A helical minibinder against an archaeal SUI1 homolog

The site on the archaeal protein translation factor SUI1 homolog posed a problem of mixed chemistry. Its loops and helices placed nonpolar side chains beside carboxylates and backbone polar groups, so a binder had to cover greasy surface while compensating any polar groups that it shielded from water. The structures and binding effects described here were all computed, and none was measured.

The target sequence was: MPRGRSLKEATFLPGEVCDTCGLPKEVCVCQDLETEQTVLRISMDTRRYGKAVTRIEGFEDTGALKEMARELKRAMATGGTAKKGWIELQGDHRDEVKSWLSQRGYRVEG

The starting binder, a helical protein of 91 residues, was: SLRRLKRTVRMMKRMAERDLRFMIRARRMLKRQYKRSHSEKTLWKIRLAKKLIKKQKIFMRHFRNSKSPSDKYFILMFAARLFMIFMKAMQ

This is the structural model for those sequences.
Amino acid sequence: MPRGRSLKEATFLPGEVCDTCGLPKEVCVCQDLETEQTVLRISMDTRRYGKAVTRIEGFEDTGALKEMARELKRAMATGGTAKKGWIELQGDHRDEVKSWLSQRGYRVEG
Amino acid sequence: SLRRLKRTVRMMKRMAERDLRFMIRARRMLKRQYKRSHSEKTLWKIRLAKKLIKKQKIFMRHFRNSKSPSDKYFILMFAARLFMIFMKAMQ
């Protein structure tokens, strides 16, 4: 195939360029640019002897859970831990946690 | 001319390498900001930056594997466009 005649004939990505973002379709970013608001679910669980635990679930990226748990523990003046994919806080703090997360832009359910 | 094309490609390569380093540093700064704020907007930017950096590295890999100065030029044009999209998204 003759080389260098047009963008359609480039050997990297033959002839397919996204009309919206202007990148080759193989590396199109249009879906990546869509708003991906995180939706978090808050619930209360009752442990042994009736002790309440506040649970925060719905994280897609777990990279900052330990730091968020630390900040939540400080804000709620309580104990808790970051699990794999969710946060647990001692006591029923659902309303305060909803407020804290909403202030930071998260959509909160529960 | 071919000589001018090769010279242009060398300049564009330097720009693309600079742009990639900037994208990586920008994401690192956003991660530090997120530790303090836990802002959803910042988290979105961190996730987007990771995806766009990966795509920029794809362009640089194809640049290295290409033999044609003409093909190299178009690859680097796409890398520059991706960088502009990155900058707009990080505003």

Each candidate carried one replacement in the binder and was compared with the reference, meaning the best design up to that point.

The first candidate carried L52V in the second helix, where leucine rested against the target's Val29. The replacement was predicted to weaken binding. Valine only grazed Val29, and among other shifts the binder's Lys55 lost its salt bridge to the target's Asp32. The shorter side chain probably lacked the necessary reach, and leucine was retained.

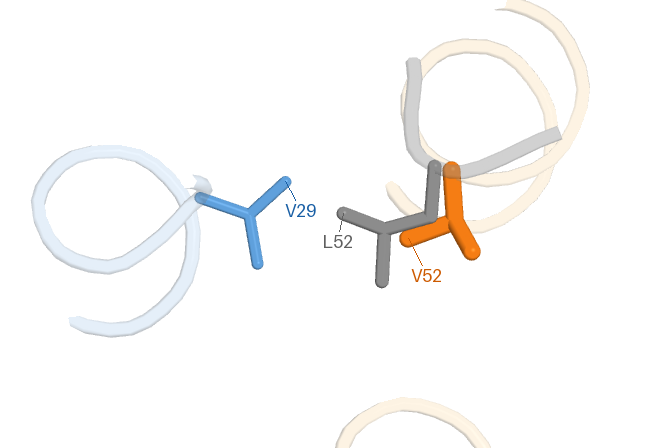
L52V is shown with the old side chain in gray, the new one in orange and the target's Val29 in blue. These views use one predicted model apiece and draw its polar contacts as dashes; some don't hold up in repeat predictions, and the text doesn't count them.

Y34W changed a first-helix tyrosine that touched the target's Ala64 and hydrogen-bonded to its Tyr106. This was predicted to strengthen binding. Tryptophan preserved both interactions and also reached the target's Glu67 and Met68, suggesting that the larger indole covered more surface while still offering a hydrogen-bond donor. This candidate became the reference.

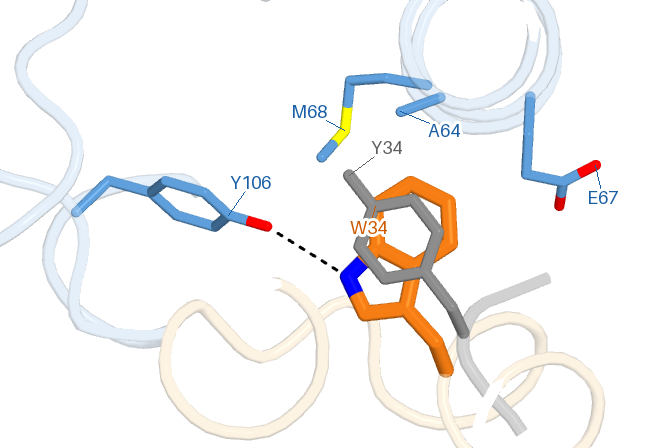
Y34W is shown with the target's Ala64, Glu67, Met68 and Tyr106.

K51E reversed the charge of a second-helix lysine lying against the target's Asp32. It was predicted to be severely damaging, and lysine stayed. No bound arrangement could be modelled with confidence, but repulsion between neighboring carboxylates was a plausible cause.

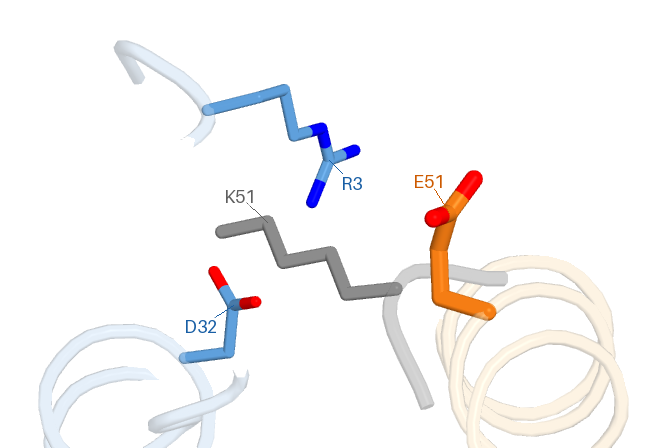
K51E appears with the target's Arg3 and Asp32.

In the third helix, F78M replaced a ring that contacted the target's Phe12, Val17, Leu23 and Pro24. The change was predicted to be tolerated, with no clear gain, so the reference stood. Methionine kept only the Pro24 contact, implying that the ring's broader coverage was dispensable in this background.

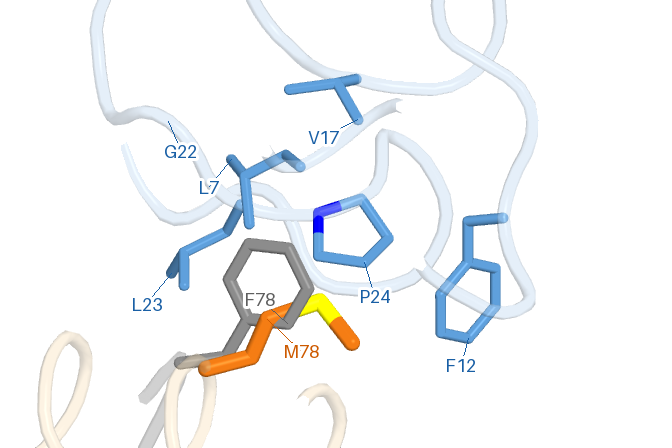
F78M is drawn among the target's Leu7, Phe12, Val17, Gly22, Leu23 and Pro24.

F59W enlarged a second-helix ring that sat against the target's Leu23, Pro24 and Val27. Binding was predicted to weaken, and phenylalanine was kept. Tryptophan exchanged Leu23 for the target's Phe12, which in turn lost contact with the binder's Phe78. The indole may have been too bulky to share this patch comfortably.

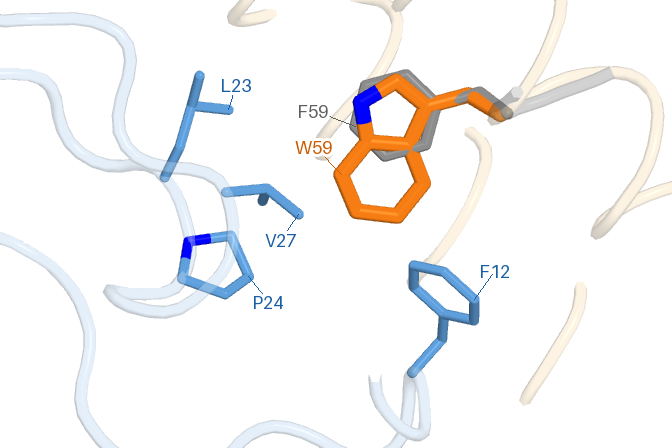
F59W is shown with the target's Phe12, Pro24, Leu23 and Val27.

F78S put a small polar residue in place of the ring spanning the target's Phe12, Val17, Leu23 and Pro24. Predicted binding was essentially unchanged, and the replacement was not adopted. Serine, like methionine, touched only Pro24, again suggesting that this reference depended little on the ring.

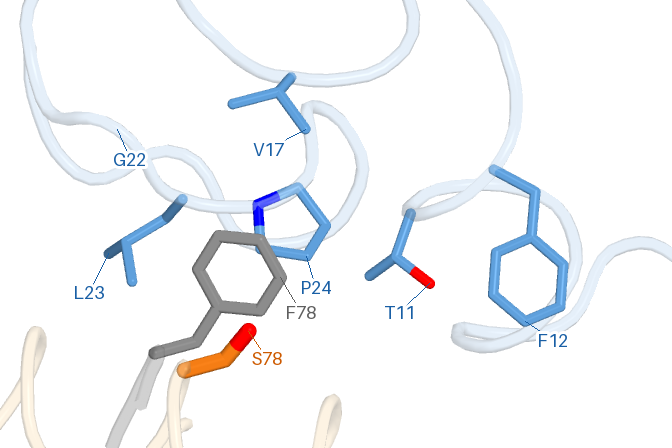
F78S appears with the target's Thr11, Phe12, Val17, Gly22, Leu23 and Pro24.

H38R altered the loop between the first two helices. There histidine hydrogen-bonded to the target's Glu67, lay against its Met68, Glu71 and Trp100, and made a backbone hydrogen bond to its Tyr106. The replacement was predicted to be damaging and was dropped. Arginine formed a salt bridge with Glu67 but gave up Met68, while the binder's Lys35 lost contact with Glu67. The new charge pair apparently did not make up for the fit of the compact ring.

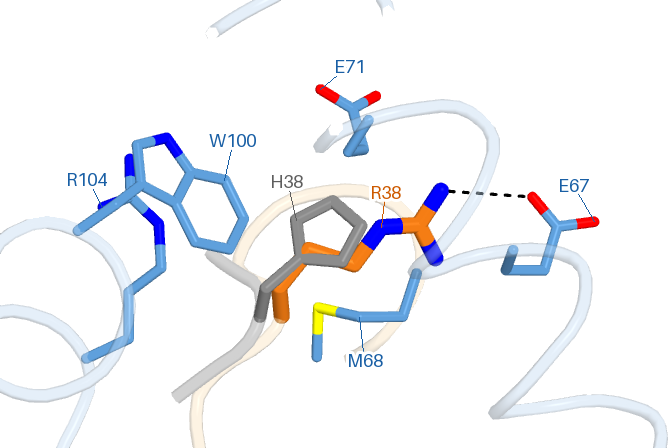
H38R is shown with the target's Glu67, Met68, Glu71, Trp100 and Arg104.

K55L removed a second-helix lysine that touched the target's Val27, hydrogen-bonded to the backbone of its Cys28 and formed a salt bridge with its Asp32. This was predicted to weaken binding greatly, so lysine remained. The model gave no reliable placement for the binder. Leucine could supply hydrocarbon surface but neither polar interaction, which probably accounted for the loss.

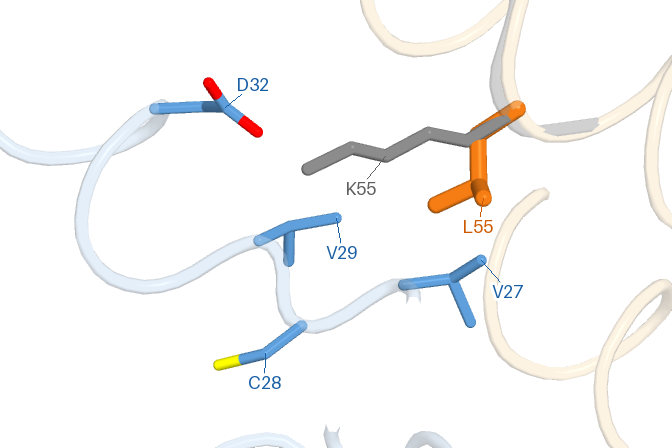
The K55L variant is laid onto the earlier design's pose, beside the target's Val27, Cys28, Val29 and Asp32.

L48S shortened a second-helix side chain that leaned on the target's Asp32 and Leu33. It was predicted to weaken binding and was set aside. Serine scarcely reached either residue. Although the binder's Trp44 and Leu52 picked up contacts with Leu33, these seemingly could not replace the leucine's nonpolar bulk.

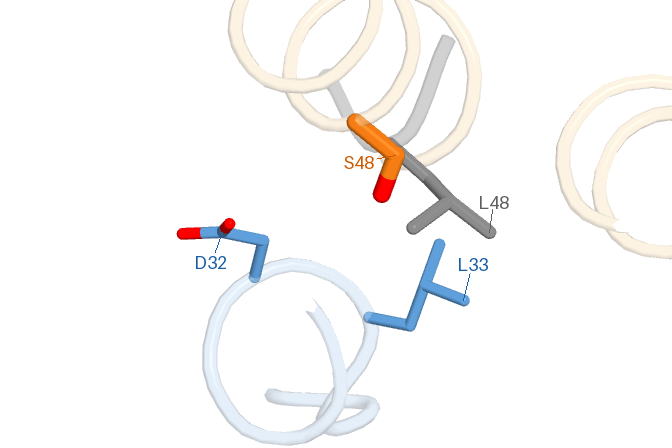
L48S is drawn beside the target's Asp32 and Leu33.

E40Y lay near the start of the second helix. The glutamate touched the target's Gln37, Thr38, Gly105 and Tyr106, hydrogen-bonded to Thr38, and paired its backbone with that of the target's Arg104. The replacement was predicted to be advantageous. Tyrosine surrendered the Thr38 interactions but retained the rest, so a flat ring may have suited this loop surface better than a carboxylate that was costly to strip of water. This candidate, carrying Y34W+E40Y, became the reference.

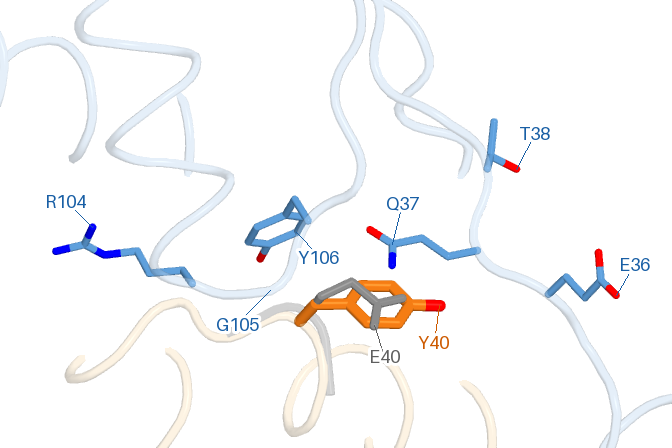
E40Y is shown with the target's Glu36, Gln37, Thr38, Arg104, Gly105 and Tyr106.

Y40K exchanged that tyrosine, which lay against the target's Gln37, Gly105 and Tyr106, for a flexible cation. Binding was predicted to weaken sharply, and tyrosine stayed. Lysine merely brushed the target's Val108, and the binder's Trp34 and His38 lost their hydrogen bonds to the target's Tyr106 and Glu67, respectively. Losing the ring, perhaps aggravated by positive charge near the target's Arg104, appeared to unseat this region.

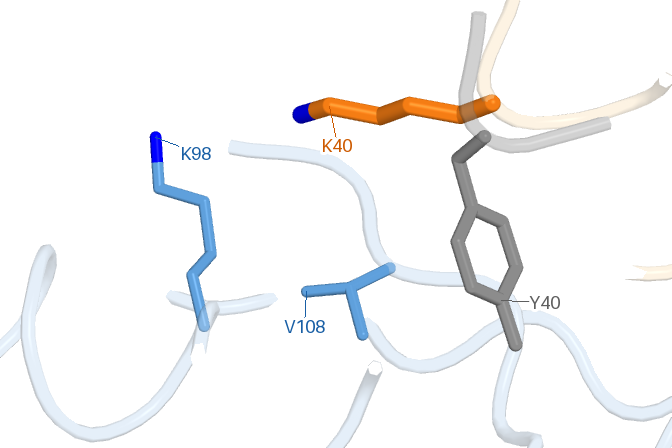
Y40K is shown with the old binder laid onto the new pose, near the target's Lys98 and Val108.

I75K replaced a third-helix isoleucine that had no persistent target contact in the reference. It was predicted to be damaging and was not kept. Lysine found no lasting partner either, so the contacts did not explain the result.

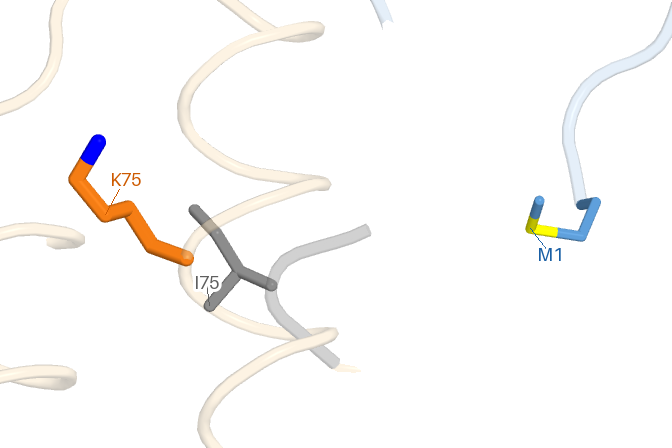
I75K appears with the target's Met1.

S37Q lengthened a serine at the end of the first helix that only skimmed the target's Arg104. The change was predicted to weaken binding greatly, and serine was retained. Glutamine made equally little contact, while the binder's Arg47 gained a salt bridge to the target's Glu60 and the binder's His38 lost its hydrogen bond to the target's Glu67. The larger residue may have disturbed the adjoining loop, though the contacts left the size of the effect unexplained.

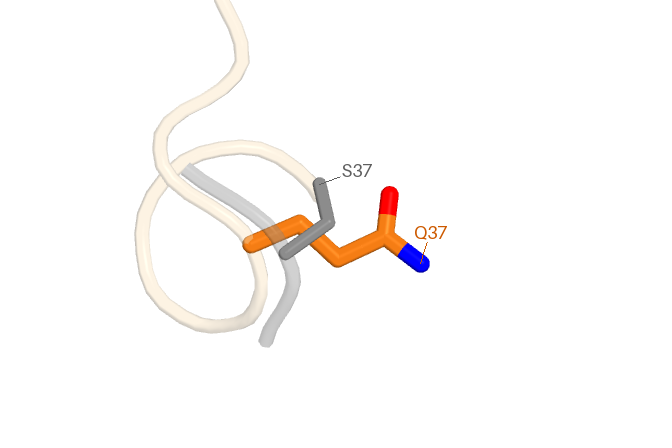
S37Q is shown with no target residue close enough to be drawn.

F78S was then made in the reference containing Tyr40, where the phenylalanine still met the target's Phe12, Val17, Leu23 and Pro24. Here it was predicted to weaken binding, and the ring was kept. Serine again held only Pro24, so the contacts did not reveal why the same replacement had earlier been tolerated. The ring's value may have depended on the rest of the interface.

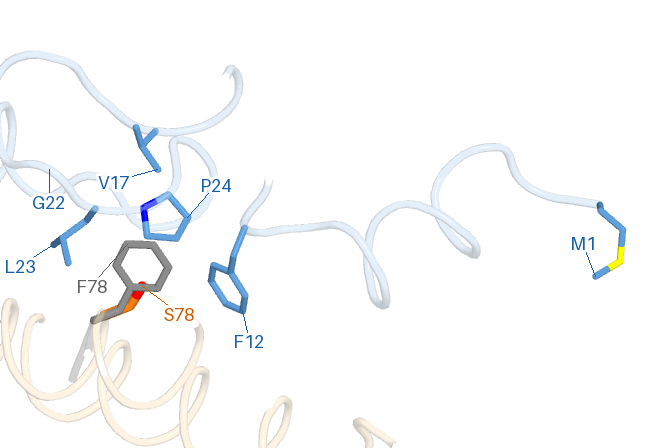
F78S is drawn with the target's Met1, Phe12, Val17, Gly22, Leu23 and Pro24.

K35N changed a first-helix lysine that ran alongside the target's Glu67. It was predicted to be highly damaging and was discarded. Asparagine made only marginal contact with Glu67, probably lacking both the length and the positive charge that suited this acidic neighbor.

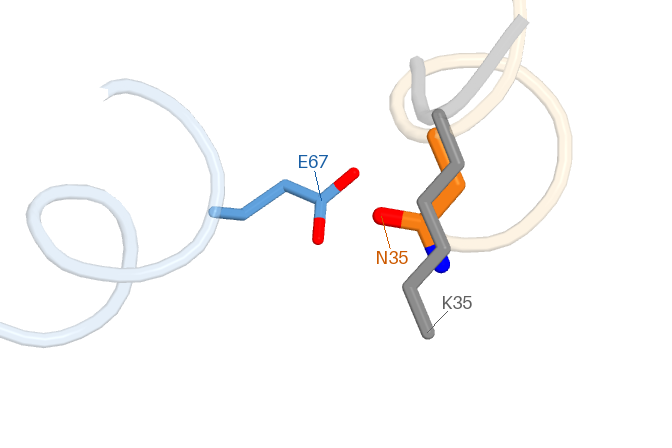
K35N appears beside the target's Glu67.

Y40Q placed a neutral amide where the ring met the target's Gln37, Gly105 and Tyr106. Binding was predicted to weaken greatly. Glutamine kept those neighbors, touched the target's Thr38 and hydrogen-bonded to the backbone of its Glu36. However, the target's Glu67 lost its contact with the binder's Trp34 and its hydrogen bond to the binder's His38. Since acidic, basic and neutral side chains all trailed tyrosine, aromatic shape seemed to matter more here than charge or added hydrogen bonds.

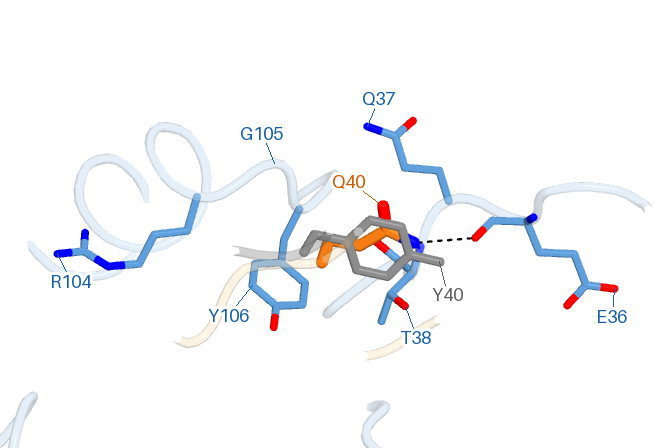
Y40Q is shown with the target's Glu36, Gln37, Thr38, Arg104, Gly105 and Tyr106.

The best design overall carried Y34W+E40Y and was predicted to bind far more strongly than the starting binder. Its sequence was: SLRRLKRTVRMMKRMAERDLRFMIRARRMLKRQWKRSHSYKTLWKIRLAKKLIKKQKIFMRHFRNSKSPSDKYFILMFAARLFMIFMKAMQ

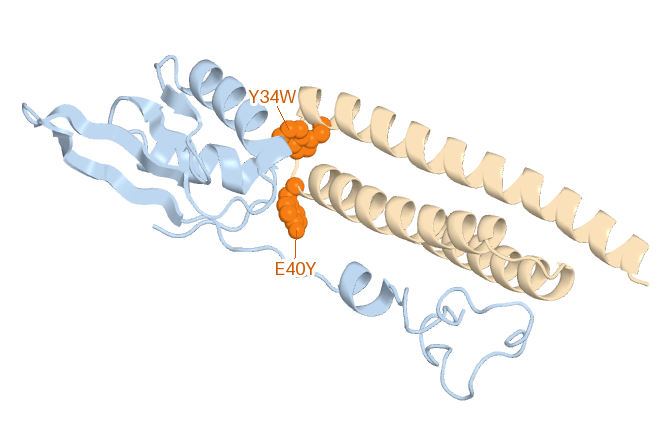
The final complex is shown with the target in pale blue, the binder in pale orange and the side chains changed by Y34W+E40Y as orange spheres.

The predictions favored a binder with rings around the target's Tyr106 and the helix bearing its Glu67: tryptophan at position 34, histidine at 38 and tyrosine at 40, supported by lysine at 35 and a small serine at 37. Near the target's Asp32 they favored lysines at binder positions 51 and 55, with leucines at 48 and 52 reaching the target's Leu33 and Val29. The nonpolar loop around the target's Leu23 was best served by phenylalanine at binder position 59 and, in the final background, at 78. Isoleucine was preferred to lysine at 75, for unclear reasons.

The predictions argued against removing the interfacial lysines, shortening the leucines, enlarging residues 37 or 59, or trading the rings at 38 and 40 for flexible polar side chains, even when the trade added a salt bridge or hydrogen bond.